Designing a nanobody against the ribonuclease VapC

The target is VapC from an uncultured Sulfurovum species, possibly just one domain of it: MIYLDTNVLIYATLSSVDTASQQEKAIEILKELIDNDELLLSNLNLLEYTFVMNKAQEDSNKIENALELFQTFVQDETKGFNLDLMKMLNNDYAYKNSFDLYHVAFAKHNQCQKIFTFDKGFKKFIDICEIEIDIL

The starting binder is a nanobody (VHH), numbered sequentially along its chain: QVQLVESGGGLVQAGGSLRLSCVVSGSTSGVIRMGWYRQAPGKQRELVAAIFFPGSVEYVDSVKGRFTISKDNAKKTVYLQMNSLKPEDTADYFCNLDRARSGRENVWGQGTQVTVSS

Backbone model:
Amino acid sequence: MIYLDTNVLIYATLSSVDTASQQEKAIEILKELIDNDELLLSNLNLLEYTFVMNKAQEDSNKIENALELFQTFVQDETKGFNLDLMKMLNNDYAYKNSFDLYHVAFAKHNQCQKIFTFDKGFKKFIDICEIEIDIL
Amino acid sequence: QVQLVESGGGLVQAGGSLRLSCVVSGSTSGVIRMGWYRQAPGKQRELVAAIFFPGSVEYVDSVKGRFTISKDNAKKTVYLQMNSLKPEDTADYFCNLDRARSGRENVWGQGTQVTVSS
């Protein structure tokens, strides 16, 4: 399974982007992972997607249709996930990056092979997990 | 419960045009891709054109520039505009809906025949 940071979903579906090549890359990744049955998402992806797309004033029917699809790839959190998240939050850098750390902890707990993100700040997590982090 | 009903097939002279329609009944929740496949006698079914979520289109090379896929969300209808038709386009054309709900699901229409005479 391969996990996506929420910004990949946002870039794939925004009606207007500054960089067309980033949107094309996000769409290509999303298509490939869905076609290969490799896509994993979290409930935090759905929450962040909803907030960002509404703030961007995207069409409400578009957002609803996207969420109806994305939720089918979501794995629910378990008690074991809370423990893994707490272990990762117990360091000096975690309090500034709680949502980013949630994504990494979730991917780790679900034994994901890779995380895709546009956020270069994910580099700080390379040394604390066994997951390949691919910064787009 | 999703059903697909194709229409618009028929007999046409080479160089002519047809427009295929596929009406979706039921829920369109969780759609990954909608599109058209074709199967000529003695051949395997092949993709012709598809619309991927969130809206990008794909075509087989042999129809690029001649065929156009589009959709009307209000009518829950997918169209295939087929221009500059050739005898090798003769096939059964099938509408497909690929979706994720309680698992991956592919829904097929009954097909509509397109015959292109030389």
């Amino acid at each position: 399974m391969i996990y996506l940071d929420t910004n990949v979903l946002i870039y794939a579906t925004l009606s207007s982007v500054d960089t067309a090549s980033q949107q094309e890359k996000a769409i290509e990744i999303l298509k490939e992972l869905i076609d290969n049955d490799e896509l994993l998402l979290s409930n935090l992806n759905l929450l962040e997607y909803t907030f960002v797309m509404n703030k961007a004033q995207e069409d409400s029917n578009k957002i609803e249709n996207a969420l109806e699809l994305f939720q089918t790839f979501v794995q629910d959190e378990t008690k074991g996930f809370n423990l893994d998240l707490m272990k990762m939050l117990n360091n000096d850098y975690a309090y500034k990056n709680s949502f980013d750390l949630y994504h990494v902890a979730f991917a780790k707990h679900n034994q994901c092979q890779k995380i895709f993100t546009f956020d270069k700040g994910f580099k700080k997590f390379i040394d604390i997990c066994e997951i390949e982090i691919d910064i787009l | 419960q999703v059903q697909l009903v194709e229409s618009g097939g028929g007999l046409v002279q080479a160089g002519g045009s047809l427009r295929l329609s596929c009406v979706v009944s039921g829920s369109t929740s969780g759609v990954i891709r909608m599109g058209w496949y074709r199967q000529a006698p003695g051949k395997q079914r092949e993709l012709v054109a598809a619309i991927f979520f969130p809206g990008s289109v794909e075509y087989v090379d042999s129809v690029k520039g001649r065929f156009t896929i589009s959709k009307d969300n209000a009518k829950k209808t997918v169209y295939l505009q087929m221009n500059s038709l050739k005898p090798e386009d003769t096939a059964d054309y099938f509408c497909n809906l690929d979706r994720a709900r309680s698992g991956r699901e592919n829904v097929w229409g009954q097909g509509t025949q397109v015959t292109v005479s030389s």

The site is mostly helical. The target offers hydrophobic side chains (I27, L30, I34, L69, F70, F73), the threonines T13 and T72, positive K31, and negative D35, E68 and, in a loop, D37. At the start, the binder's I32 (CDR1), F52 and F53 (CDR2) cover much of the hydrophobic surface, and its A100 (CDR3) rests on target T72. Salt bridges join binder R33 to target D35, binder E58 to target K31, and binder R104 to target D35 and D37.

However plausible they look, all structures and binding effects here are computed, not measured. Every mutation is in the binder, and each candidate is compared with the parent sequence, the best design so far.

1. Problem: Is A100→N, in CDR3, tolerated without loss of affinity? Solution: Yes, and predicted affinity even improves. Alanine only rests against target T72, whereas asparagine hydrogen-bonds to it and also reaches target F73. A small amide probably suits this spot because it can pair with a hydroxyl while lying against a ring. This candidate becomes the parent sequence.

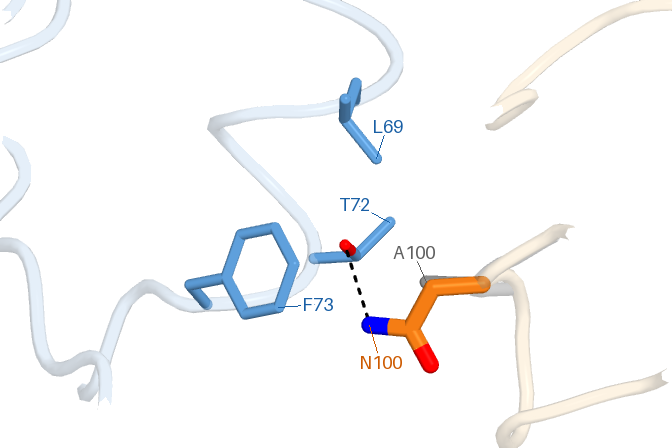
A100→N is shown with the old side chain in gray, the new one in orange and target L69, T72 and F73 in blue. In every panel, a dashed line is a polar contact in that particular model; some don't hold up in repeat predictions, and the text doesn't count them.

2. Problem: Will the target be bound less tightly after R101→S, in CDR3? Solution: No, about equally tightly, by prediction. Arginine and serine both merely graze target T72, so the long, charged side chain seems to contribute little. The parent sequence keeps R101.

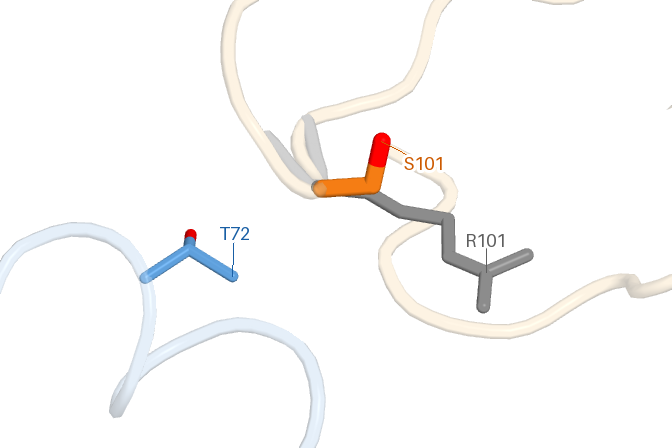
R101→S is shown beside target T72.

3. Problem: Explain what I32→N, in CDR1, does to binding. Solution: It greatly impairs predicted binding. Asparagine still touches target I34 and L69, but presumably a polar amide is a poor substitute for isoleucine between these hydrocarbon side chains. Although binder R104 gains a hydrogen bond to the backbone of target D35, binder R33 loses its salt bridge, and binder F52 leaves target I27 and L30.

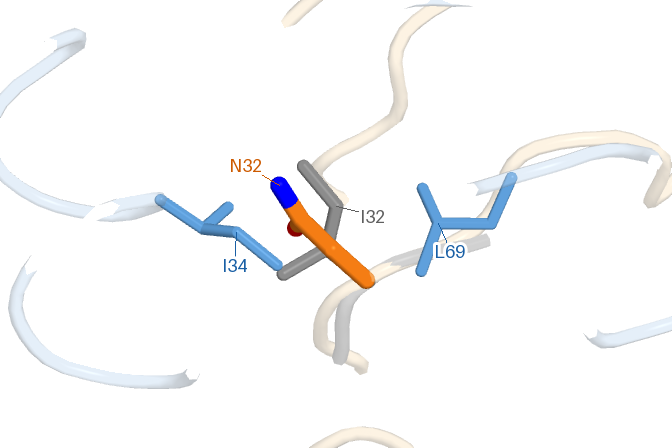
I32→N is shown with target I34 and L69.

4. Problem: May I ask whether G30→L, in CDR1, is bad news for binding? Solution: Yes, the prediction is very bad news. Glycine just brushes target E68 and L69, and with leucine the binder cannot be placed reliably. There may be too little room beside this helix for a bulky side chain, though no trustworthy contacts are available to show it.

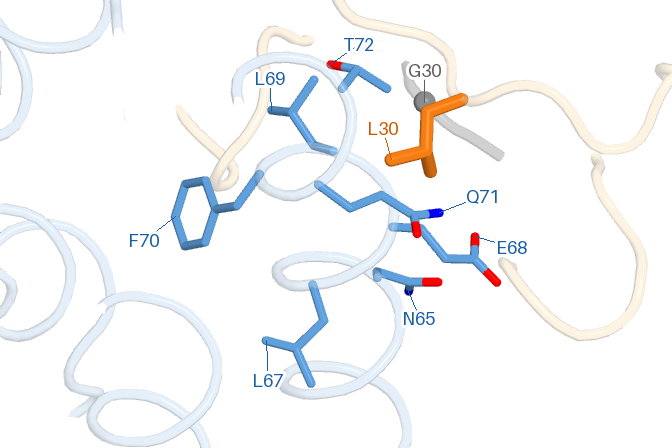
G30→L is shown by the target stretch that includes E68, L69 and T72.

5. Problem: Could D98→E, in CDR3, cost the binder some of its grip? Solution: No, the modelled grip tightens. Aspartate has no lasting contact with the target. The longer glutamate brings its negative charge near target D35, and binder R104 loses its salt bridge to that residue. Both changes look unfavorable, so the contacts do not explain the gain. E98 joins N100 in the parent sequence.

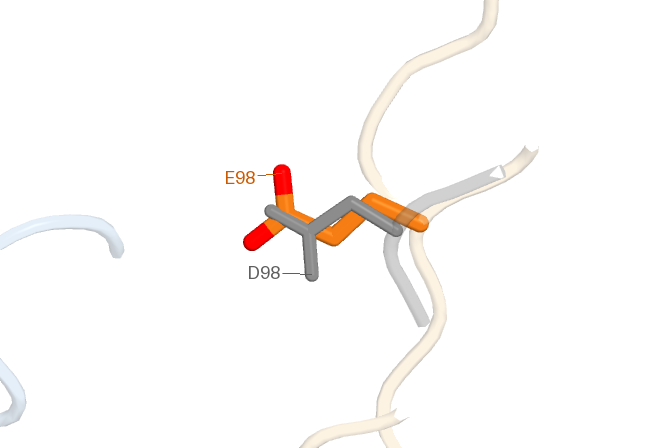
D98→E is shown with no target residue near enough to be drawn.

6. Problem: What is your best estimate: does S56→R, in CDR2, strengthen, weaken or preserve binding? Solution: It weakens binding greatly, by the computed estimate. Serine sits at the fringe of target I27 and K31, and the arginine candidate finds no dependable binding position. A long, positive side chain might crowd this edge or repel the lysine.

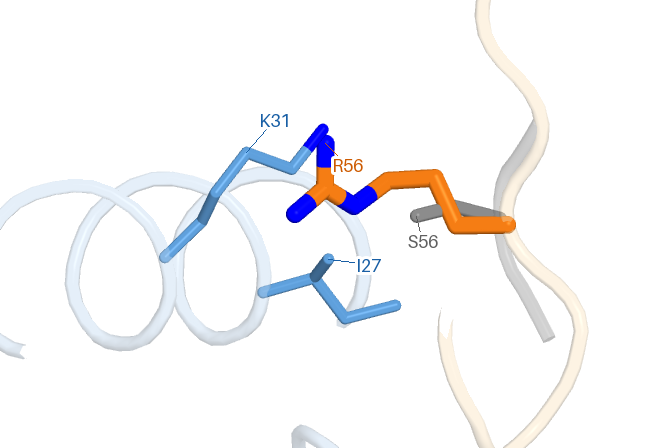
S56→R is overlaid on the parent's pose, with target I27 and K31.

7. Problem: Is F52→L, in CDR2, tolerated without loss of affinity? Solution: No, much predicted affinity is lost. Phenylalanine spans target I27, L30, K31 and I34. Leucine keeps K31 and I34 but meets target L69 instead of the others, and the binder shifts. New contacts form, including binder N73 with target N65, while binder I32, F53 and P54 lose target I34, F70 and T13, respectively. Hydrophobicity alone apparently cannot replace the broad ring.

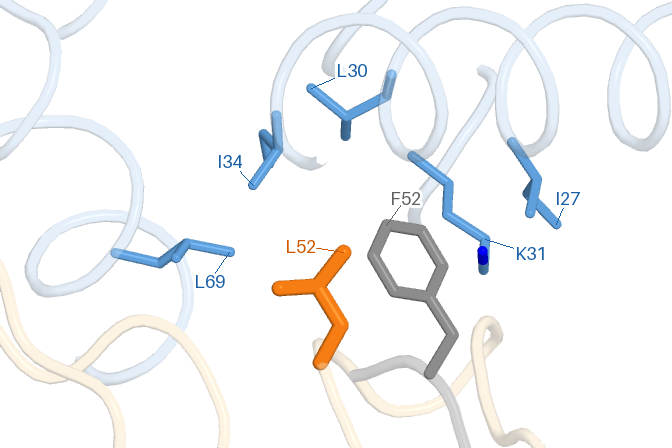
F52→L is shown with target I27, L30, K31, I34 and L69.

8. Problem: Will the target be bound less tightly after F53→Y, in CDR2? Solution: Yes, less tightly, in the model. Tyrosine retains phenylalanine's contacts with target T13, L30, L69 and F70 and adds A66. However, binder I32 loses target L69, binder F52 loses target I27 and L30, and binder R33 approaches the similarly charged target K31. Fitting a hydroxyl into this largely nonpolar patch may unsettle the neighbors.

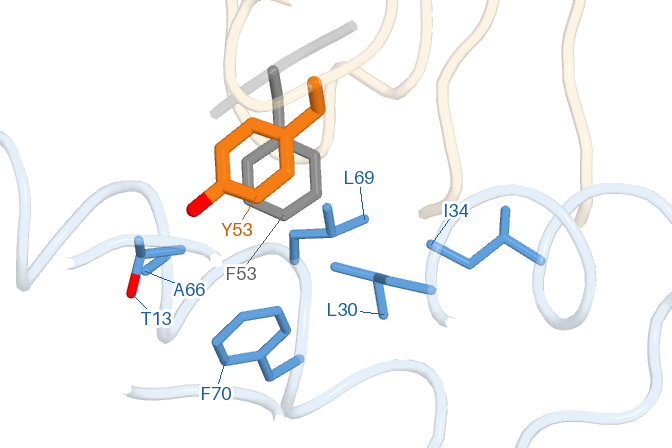
F53→Y is shown with target T13, L30, A66, L69 and F70.

9. Problem: Explain what G30→Y, P54→F and N100→L, one in each CDR, together do to binding. Solution: They severely impair predicted binding. Y30 lies against target E68 and T72, and F54 extends proline's contact with target T13 to I27 and L30. L100 keeps target F73 but gives up the hydrogen bond to T72. Meanwhile, binder F52 loses target I27 and L30, and binder F53 loses target T13. The new ring at 54 may displace the existing ones, but no mutation can be blamed individually.

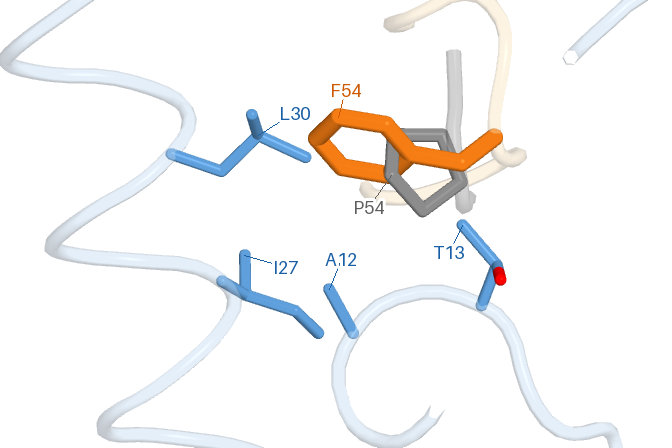
P54→F is shown with target A12, T13, I27 and L30.

10. Problem: May I ask whether R104→N, in CDR3, is bad news for binding? Solution: Yes, very bad news for predicted binding. Arginine lies along target I34, hydrogen-bonds to its backbone and forms a salt bridge with target D37. Asparagine holds none of these contacts, probably because it lacks both the reach and the charge. Binder I32 also loses target L69.

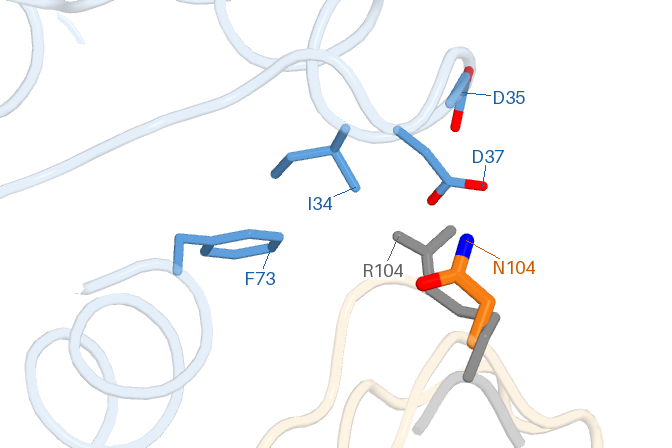
R104→N is shown with target I34, D35, D37 and F73.

11. Problem: Could F52→V cost the binder some of its grip? Solution: Yes, the modelled grip loosens. Valine retains only target K31, giving up I27, L30 and I34, and binder R33 moves near K31's positive charge. Again an aliphatic side chain seems unable to cover what the ring does. The contacts do not make clear why the smaller valine costs less than leucine.

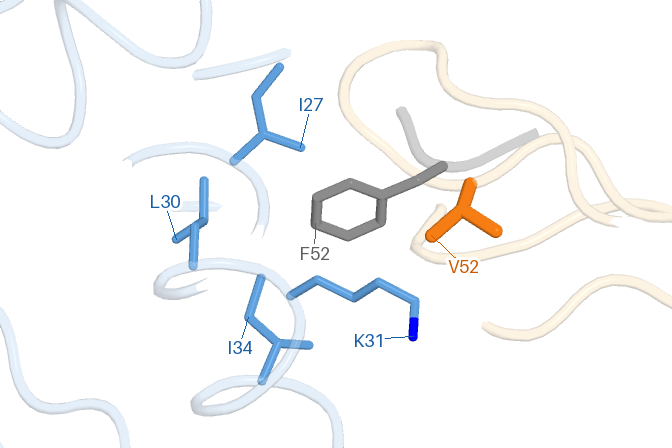
F52→V is shown with target I27, L30, K31 and I34.

12. Problem: By your best estimate, does R33→K, in CDR1, strengthen, weaken or preserve binding? Solution: It weakens binding sharply, by the computed estimate. Lysine keeps the charge but not the salt bridge to target D35. Binder I32 also loses target L69, and binder F52 loses target I27 and L30. Arginine's longer reach and broad guanidinium group may be needed to hold this arrangement together.

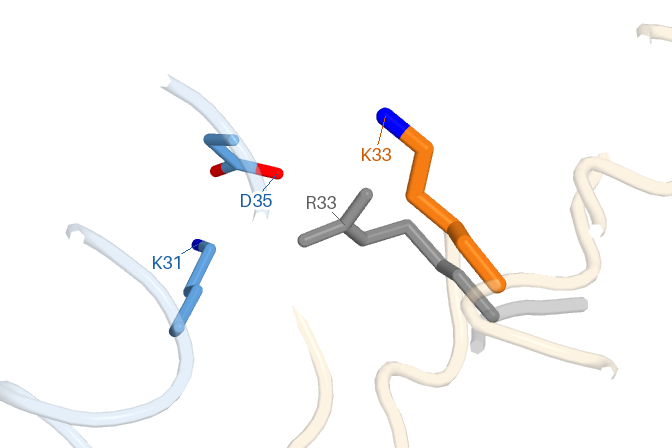
R33→K is shown with target K31 and D35.

13. Problem: Is I32→S tolerated without loss of affinity? Solution: No, predicted affinity falls steeply. Serine touches target L69 but no longer I34. Binder R104 gains contacts with target D35, while binder R33 comes near the positive target K31. Together with the asparagine result, this suggests that position 32 needs hydrophobic bulk.

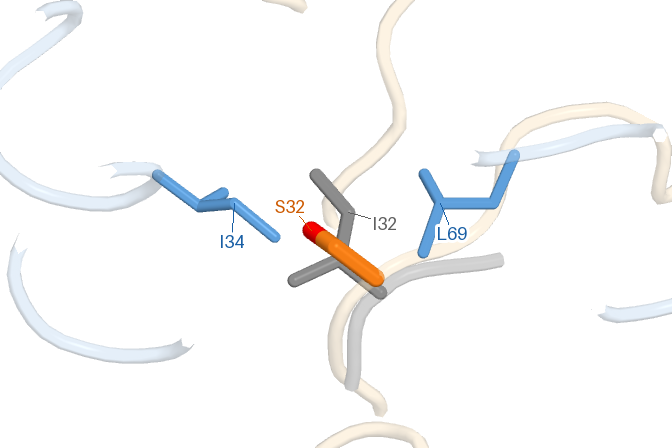
I32→S is shown with target I34 and L69.

14. Problem: Will the target be bound less tightly after R33→E, S56→T and R104→K together? Solution: Yes, far less tightly, by prediction. E33 trades the salt bridge to target D35 for one to K31, and T56 only skims target I27. K104 keeps the bridge to target D37 and hydrogen-bonds to the backbone of I34 and D35, but no longer lies along I34. Binder I32 loses target L69. Losing R33 is a plausible cause, given the lysine result there, but this candidate does not isolate it.

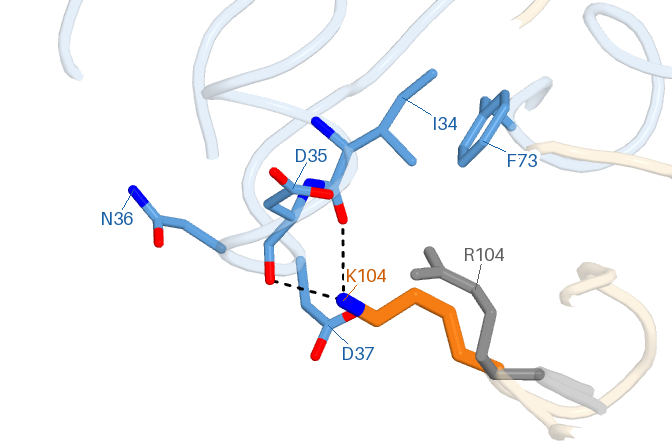
R104→K is shown with target I34, D35, N36, D37 and F73.

15. Problem: Explain what G30→A and M34→T in CDR1, with E58→D in CDR2, do to binding. Solution: They enhance predicted binding. Alanine settles against target L69, which glycine only brushes. Binder residue 34 has no lasting target contact before or after, and the shorter D58 preserves the salt bridge to target K31. The added methyl at 30 may fill a small gap, but the credit belongs to the set. All three mutations enter the parent sequence.

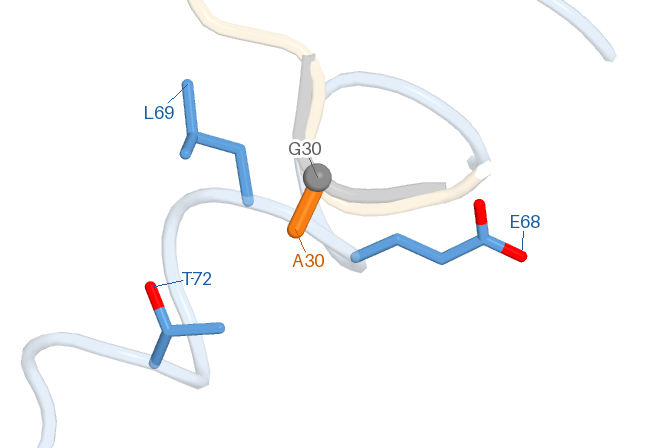
G30→A is shown with target E68, L69 and T72.

16. Problem: May I ask whether R33→D, D58→Y and N100→G together are bad news for binding? Solution: Yes, very bad news by prediction, and the binder has no reliable placement. The mutations remove the side chains that pair with target D35, K31 and T72, and D33 could repel target D35. These losses probably add up, though their shares cannot be separated.

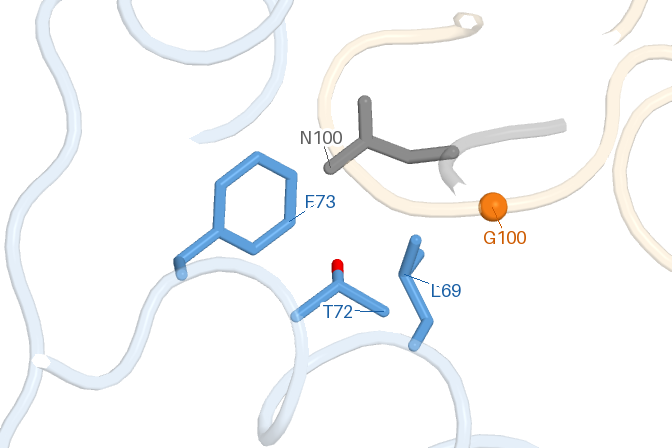
N100→G is overlaid on the parent's pose, with target L69, T72 and F73.

17. Problem: Could F52→E, F53→S and S56→D, all in CDR2, cost the binder some of its grip? Solution: Yes, the modelled grip loosens drastically, leaving no credible binding position. The parent's rings cover a surface that includes target I27, L30, I34, L69 and F70, with binder S56 at its edge. Charged and polar replacements presumably match that surface poorly, although their individual effects are unresolved.

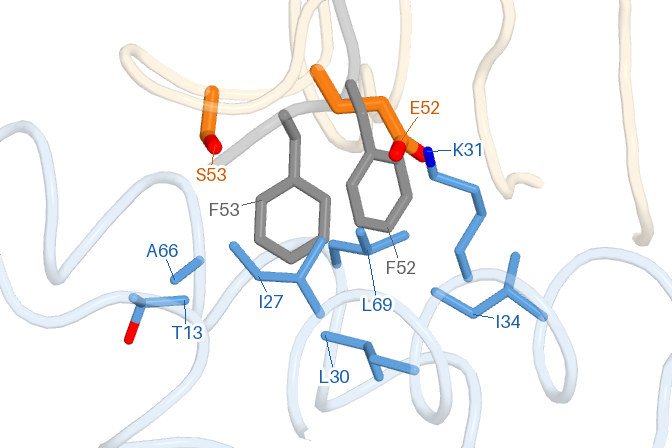
F52→E and F53→S are overlaid on the parent's pose, with target T13, I27, L30, K31, I34, A66 and L69.

The best design is candidate 15, carrying G30→A, M34→T, E58→D, D98→E and A100→N. It is predicted to bind far better than the start, with a confidently modelled interface: QVQLVESGGGLVQAGGSLRLSCVVSGSTSAVIRTGWYRQAPGKQRELVAAIFFPGSVDYVDSVKGRFTISKDNAKKTVYLQMNSLKPEDTADYFCNLERNRSGRENVWGQGTQVTVSS

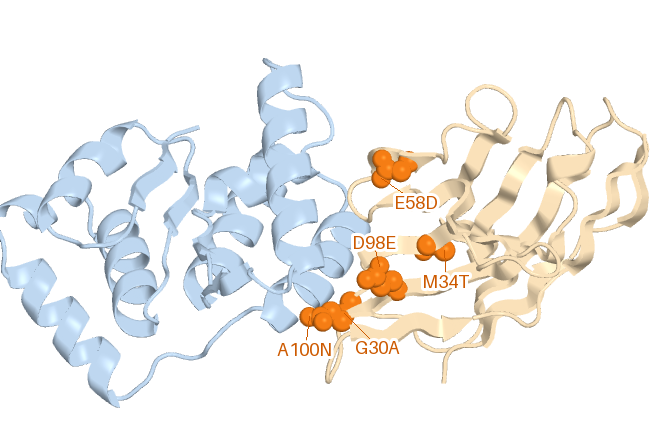
The final complex is shown with the target in pale blue, the binder in pale orange and the mutated side chains as orange spheres.

What does this target want from a binder? The predictions favor a hydrophobic center, with phenylalanines at binder positions 52 and 53 and isoleucine at 32, covering the target's I27, L30, I34, L69 and F70. Around it, they favor arginine at 33 for target D35, arginine at 104 for target D37 and the I34 backbone, and asparagine at 100 for target T72 and F73. The best design also keeps an acid at 58 opposite target K31 and has alanine at 30, although that alanine is tested only in combination. Glutamate is favored at 98 for reasons the contacts leave open, and 101 accepts serine as readily as arginine.

The predictions argue against polar residues at 32, aliphatic replacements at 52, a hydroxyl on the ring at 53, shortening the arginines at 33 and 104, and bulky side chains at 30 or 56. Even a conservative mutation can disturb its neighbors, so judge each one by what happens across the whole interface.